User: The target is a transposase family protein from Hyphomicrobiales: MDPLYDAVPGKPYYAISFRDVPETYILGGRCLICAHVGPVDRHRIERRWGAGEQLRYVGRHLRCLSCGNRVRNHFTIVGCYLNALIFPAAP
The starting antibody Fv, numbered sequentially along its heavy (H:) and light (L:) chains, is: VH: QVQLVQSGAEVKKPGSSVKVSCKASGYISTYAQISWVRQAPGQGLEWMGRIITLSDEINYAQKFQGRVTITADKSTSTAYMELSSLRSEDTAVYYCAREDYKYWWDIPDEYWGQGTTVTVSS VL: QSVLTQPPSASGTPGQRVTISCSGSSSNIGEDFVNWYQQLPGTAPKLLIYDDNFRARGVPDRFSGSKSGTSASLAISGLQSEDEADYYCAAWDISLGAEVFGGGIKLTVL

Expert: All structures and binding changes here come from a model's predictions of each interface, not from measurement.

User: What does H:Tyr31→Ala + L:Phe54→Lys do?

Expert: It is predicted to impair binding. In the parent, H:Tyr31 in CDR-H1 rests against target Leu65, and L:Phe54 in CDR-L2 against target Arg48, Trp49 and His61. The variant cannot be placed reliably, but losing either ring, or bringing lysine near an arginine, could be responsible.

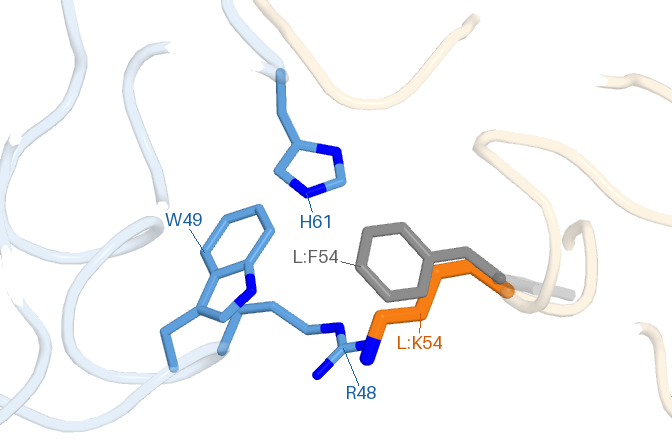
L:Phe54→Lys overlaid on the parent's pose, with the old side chain gray, the new one orange, and target Arg48, Trp49 and His61 blue. Here and below, any dashes link polar atoms that lie close in one sampled model; only those that persist from model to model count as bonds in the text.

User: And H:Tyr101→Asp + H:Ile107→Glu?

Expert: Predicted binding is improved, and this CDR-H3 variant becomes the parent. H:Asp101 replaces tyrosine's hydrogen bond to target Arg63 with a salt bridge and still touches Leu65. Neither residue at H:107 makes steady contact, while H:Ile52 gains packing against target Ser66 and Cys67. The charge pairing may help, though neither mutation is tested alone.

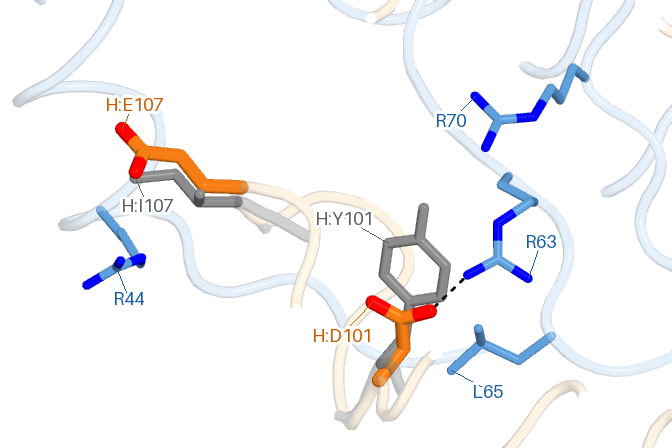
H:Tyr101→Asp + H:Ile107→Glu with target Arg44, Arg63, Leu65 and Arg70.

User: What about H:Ile52→Tyr + H:Glu99→Tyr + L:Phe33→Leu?

Expert: These are predicted to diminish binding sharply. In the parent, H:Ile52 meets target Ser66 and Cys67, H:Glu99 pairs with target Arg63, and L:Phe33 lies against target Arg60 and His61. No dependable pose emerges, so crowding, the missing charge and the missing ring all remain possible causes.

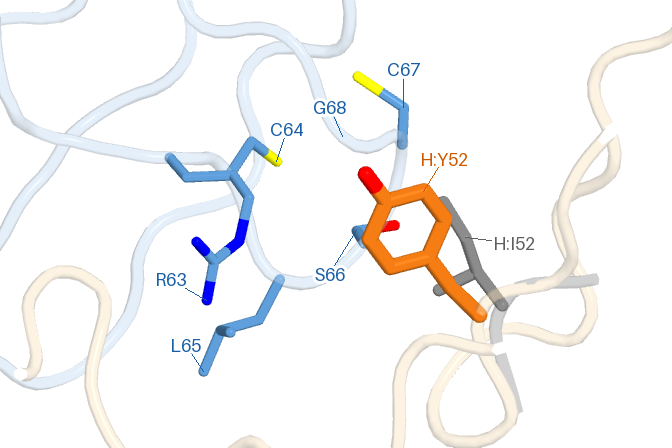
H:Ile52→Tyr with the target loop from Arg63 to Gly68.

User: How does H:Tyr103→Arg + H:Trp104→Phe fare?

Expert: Predicted binding is greatly reduced. The parent's H:Tyr103 covers target Pro39, Val40 and Asp41. Its CDR-H3 neighbor H:Trp104 nestles among target Gly29 to Cys31, His36 to Pro39, Leu62 to Leu65 and Asn73, with backbone hydrogen bonds to Pro39 and Arg63. Phenylalanine may underfill that pocket, but the variant's pose is uncertain and arginine could also be costly.

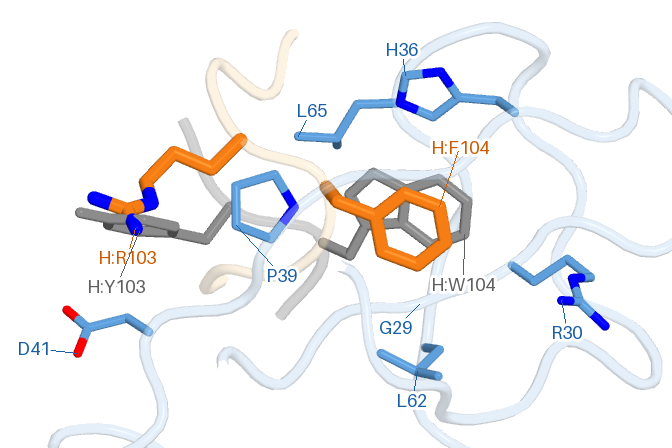
H:Tyr103→Arg + H:Trp104→Phe with target residues including His36, Pro39, Asp41 and Leu62.

User: And H:Tyr103→Trp alone?

Expert: It is predicted to impair binding severely. Tyrosine's packing along target Pro39 to Asp41 gives way to no reliable pose. Being aromatic is apparently insufficient here, perhaps because the larger ring fits this loop poorly.

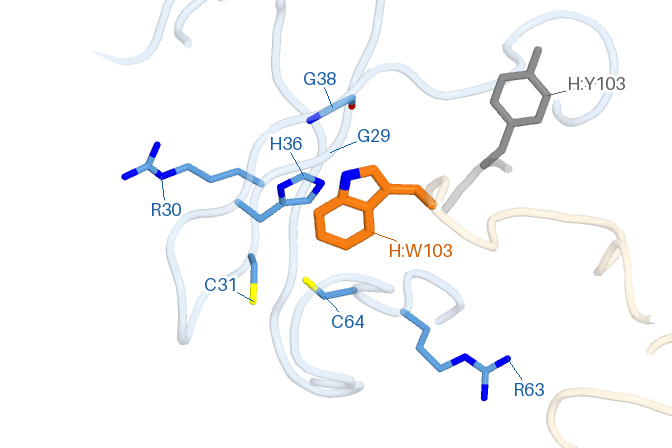
H:Tyr103→Trp with target residues including Arg30, His36, Gly38 and Arg63.

User: What happens with H:Tyr31→Asp + H:Tyr103→Gln + H:Trp104→Tyr?

Expert: Predicted binding falls far below the parent's. H:Tyr31 has no steady contact in this parent, so suspicion falls on replacing the two rings beside target Pro39. Without a trustworthy pose, that remains an inference.

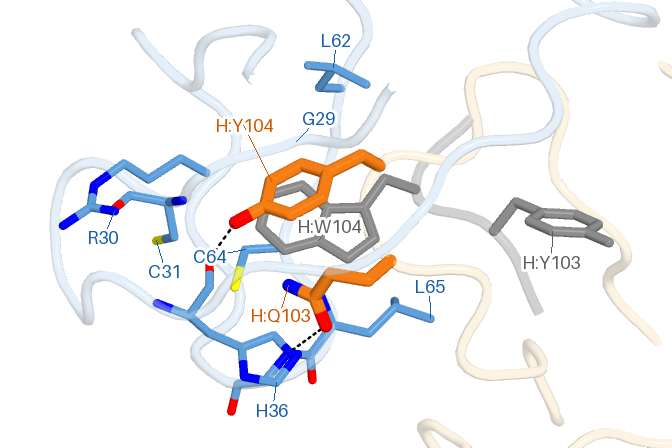
H:Tyr103→Gln + H:Trp104→Tyr with target residues including Cys31, His36, Leu62 and Leu65.

User: And H:Glu57→Ile + H:Tyr103→Arg + H:Trp104→Tyr?

Expert: This too is predicted to diminish binding greatly. It changes H:Glu57, which touches target Cys67, along with the same CDR-H3 pair, and its placement is uncertain. Tyrosine may be too small or polar for the tryptophan pocket, although no variant isolates that mutation.

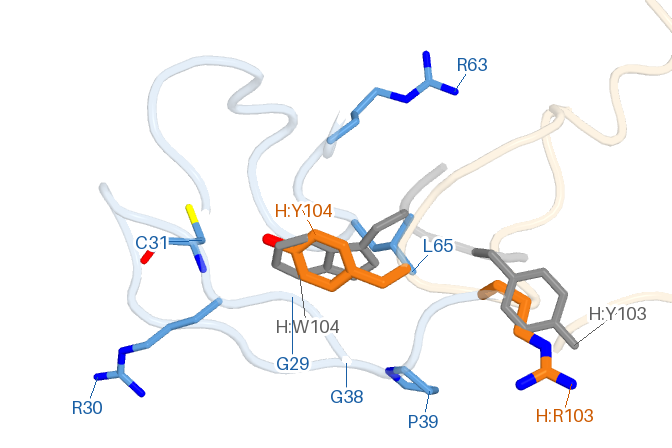
H:Tyr103→Arg + H:Trp104→Tyr with target residues including Arg30, Pro39, Arg63 and Leu65.

User: What does H:Gln33→Phe do?

Expert: It is predicted to boost binding and is carried forward. Glutamine at this CDR-H1 position only grazes target Arg63, whereas phenylalanine lies against Arg63, Leu65 and Gly68. Its broad, nonpolar face plausibly suits both the leucine and the arginine's hydrocarbon stem.

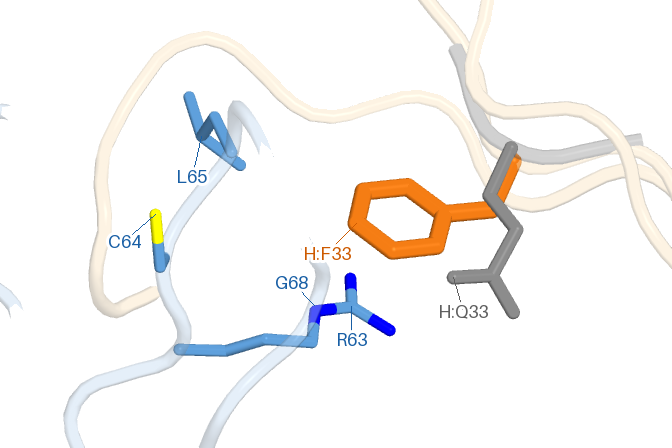
H:Gln33→Phe with target Arg63, Cys64, Leu65 and Gly68.

User: And H:Phe33→Lys?

Expert: Predicted binding is sharply reduced. Lysine keeps none of the ring's contacts, and H:Asp101 loses its salt bridge to target Arg63. New bridges from L:Asp32 to target Arg70 and L:Asp51 to target Arg63 apparently cannot compensate. Lost packing and a positive charge near arginine probably both matter.

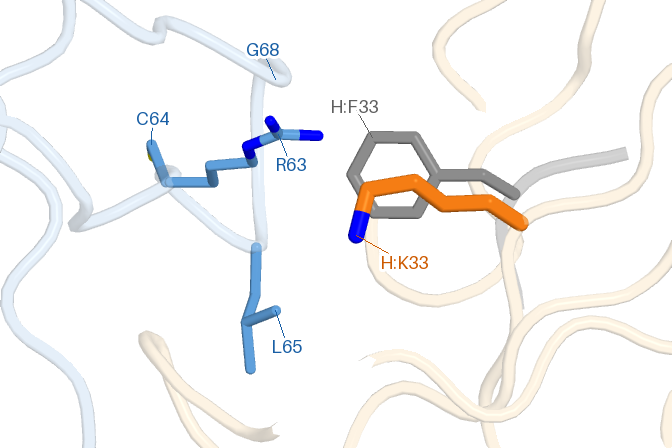
H:Phe33→Lys with target Arg63, Cys64, Leu65 and Gly68.

User: How about H:Ser55→Ile?

Expert: The mutation is predicted to impair binding heavily. This CDR-H2 serine sits against target Ser66 and hydrogen-bonds to its backbone. Isoleucine is bulkier and has no hydroxyl, which may explain why no convincing pose emerges.

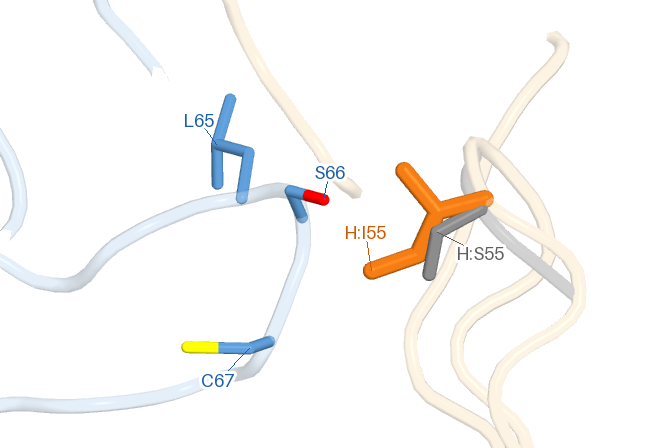
H:Ser55→Ile overlaid on the parent's pose, with target Leu65, Ser66 and Cys67.

User: And H:Glu57→Lys?

Expert: It is predicted to improve binding, giving a new parent. Both side chains touch target Cys67 from CDR-H2, so the contacts do not explain the gain.

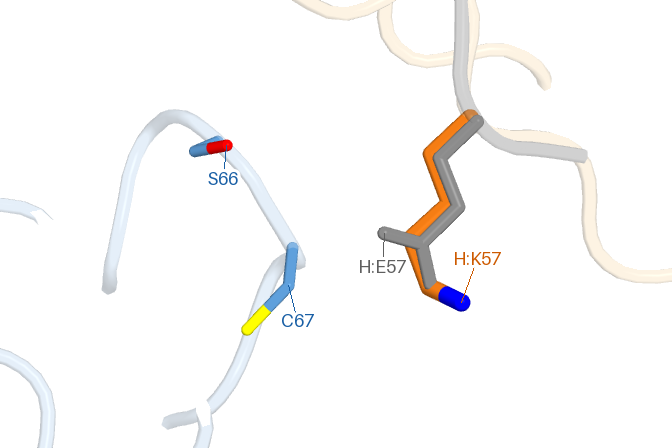
H:Glu57→Lys with target Ser66 and Cys67.

User: What about L:Asp51→Lys + L:Ile94→Val?

Expert: Predicted binding is much reduced. L:Asp51 in CDR-L2 hydrogen-bonds to target His61 and pairs with Arg70, while lysine merely brushes His61. In CDR-L3, valine loses isoleucine's faint contact with target Val71. L:Asp32 picks up target Arg70, but L:Glu31 loses target Arg72 and L:Phe54 loses target His61. Charge reversal beside this basic surface seems the likelier cause, though it is not isolated.

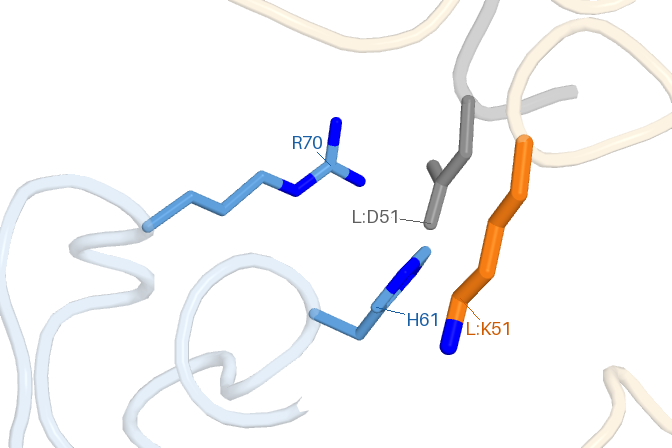
L:Asp51→Lys with target His61 and Arg70.

User: How does H:Arg50→Thr + H:Asp101→Lys + L:Phe54→Tyr fare?

Expert: Together they are predicted to boost binding, and all are kept. L:Tyr54 stays against target Arg48 and trades packing with Trp49 and His61 for a hydrogen bond to Trp49. H:Thr50 drops arginine's marginal contact with target Cys67 and Gly68. H:Lys101 touches target Leu65, as does the parent's aspartate, which by now lacks its salt bridge.

Elsewhere, L:Tyr50 gains a hydrogen bond to target Arg48, and L:Trp92 settles against target Arg70. However, H:Asp106 and L:Asp51 lose their bridges to target Arg44 and Arg70, and L:Lys67 approaches the like-charged target Arg60. The new contacts may outweigh these costs, but no single mutation can be credited.

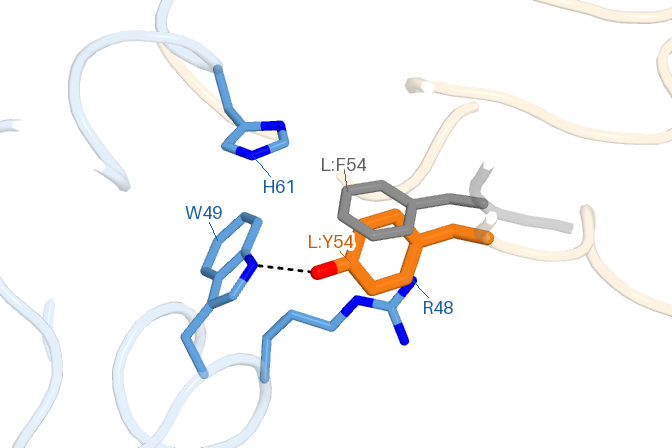
L:Phe54→Tyr with target Arg48, Trp49 and His61.

User: And H:Phe33→Leu?

Expert: Predicted binding is essentially unchanged, so the parent stays. Leucine holds target Arg63 but releases Leu65, which H:Ile52 now contacts instead of target Ser66 and Cys67. H:Ser55 gains a hydrogen bond to the target's Leu65 backbone, H:Asp106 regains target Arg44, and H:Glu99 loses its bridge to target Arg63. A smaller hydrophobic residue seems tolerable when its neighbors adjust.

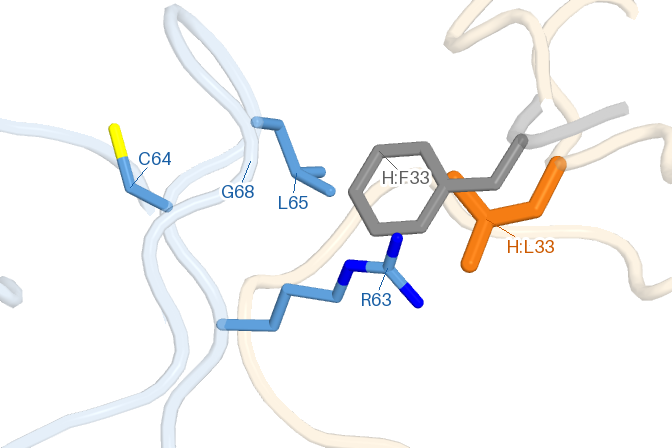
H:Phe33→Leu with target Arg63, Cys64, Leu65 and Gly68.

User: What does H:Phe33→Glu + L:Phe33→Asp do?

Expert: The pair is predicted to diminish binding. H:Glu33 forms a salt bridge with target Arg63 but loses Leu65, and L:Asp33 in CDR-L1 swaps packing against target Arg60 and His61 for a hydrogen bond to His61. Other bridges form to target Arg44 and Arg48, yet H:Lys101 nears target Arg63, and L:Tyr50 and L:Asp51 lose hydrogen bonds. Added charge pairs apparently do not make up for the lost contacts.

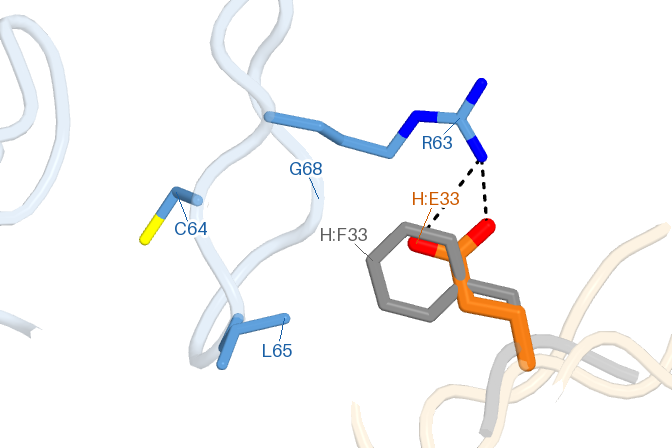
H:Phe33→Glu with target Arg63, Cys64, Leu65 and Gly68.

User: Which design ranks highest, and what does this target want?

Expert: The best carries H:Gln33→Phe + H:Arg50→Thr + H:Glu57→Lys + H:Tyr101→Lys + H:Ile107→Glu + L:Phe54→Tyr, and its predicted binding is greatly improved over the start: VH: QVQLVQSGAEVKKPGSSVKVSCKASGYISTYAFISWVRQAPGQGLEWMGTIITLSDKINYAQKFQGRVTITADKSTSTAYMELSSLRSEDTAVYYCAREDKKYWWDEPDEYWGQGTTVTVSS VL: QSVLTQPPSASGTPGQRVTISCSGSSSNIGEDFVNWYQQLPGTAPKLLIYDDNYRARGVPDRFSGSKSGTSASLAISGLQSEDEADYYCAAWDISLGAEVFGGGIKLTVL

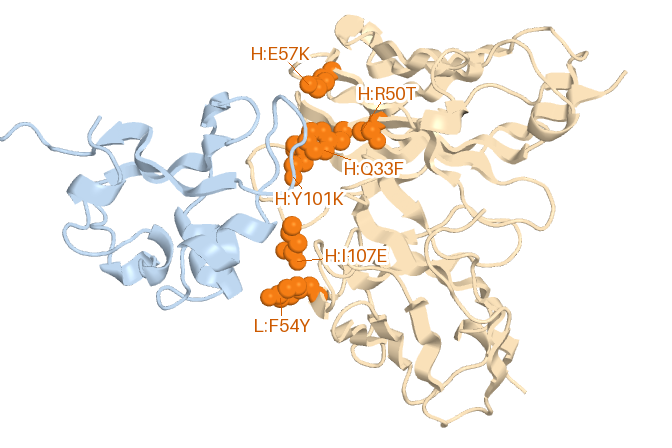
The final complex, with the target pale blue, the binder pale orange and side chains that differ from the start as orange spheres.

The predictions favor an aromatic CDR-H3 core: H:Tyr103 along target Pro39 to Asp41, H:Trp104 in the adjoining pocket, and H:Trp105, never varied, against the target's helical residues. Along the target's Arg63 to Cys67 loop, they favor phenylalanine or leucine at H:33, a small hydrogen-bonding serine at H:55, and lysine over glutamate at H:57, while H:101 accommodates either charge. Around target Arg48, Trp49 and His61, they favor rings at L:33 and L:54 and aspartate at L:51, though these are tested only in combinations.

They disfavor lysine at H:33, isoleucine at H:55 and tryptophan at H:103 and, less directly, replacing H:Trp104, reversing the charge of L:Asp51, or trading packed rings for acids simply because the site is rich in arginine.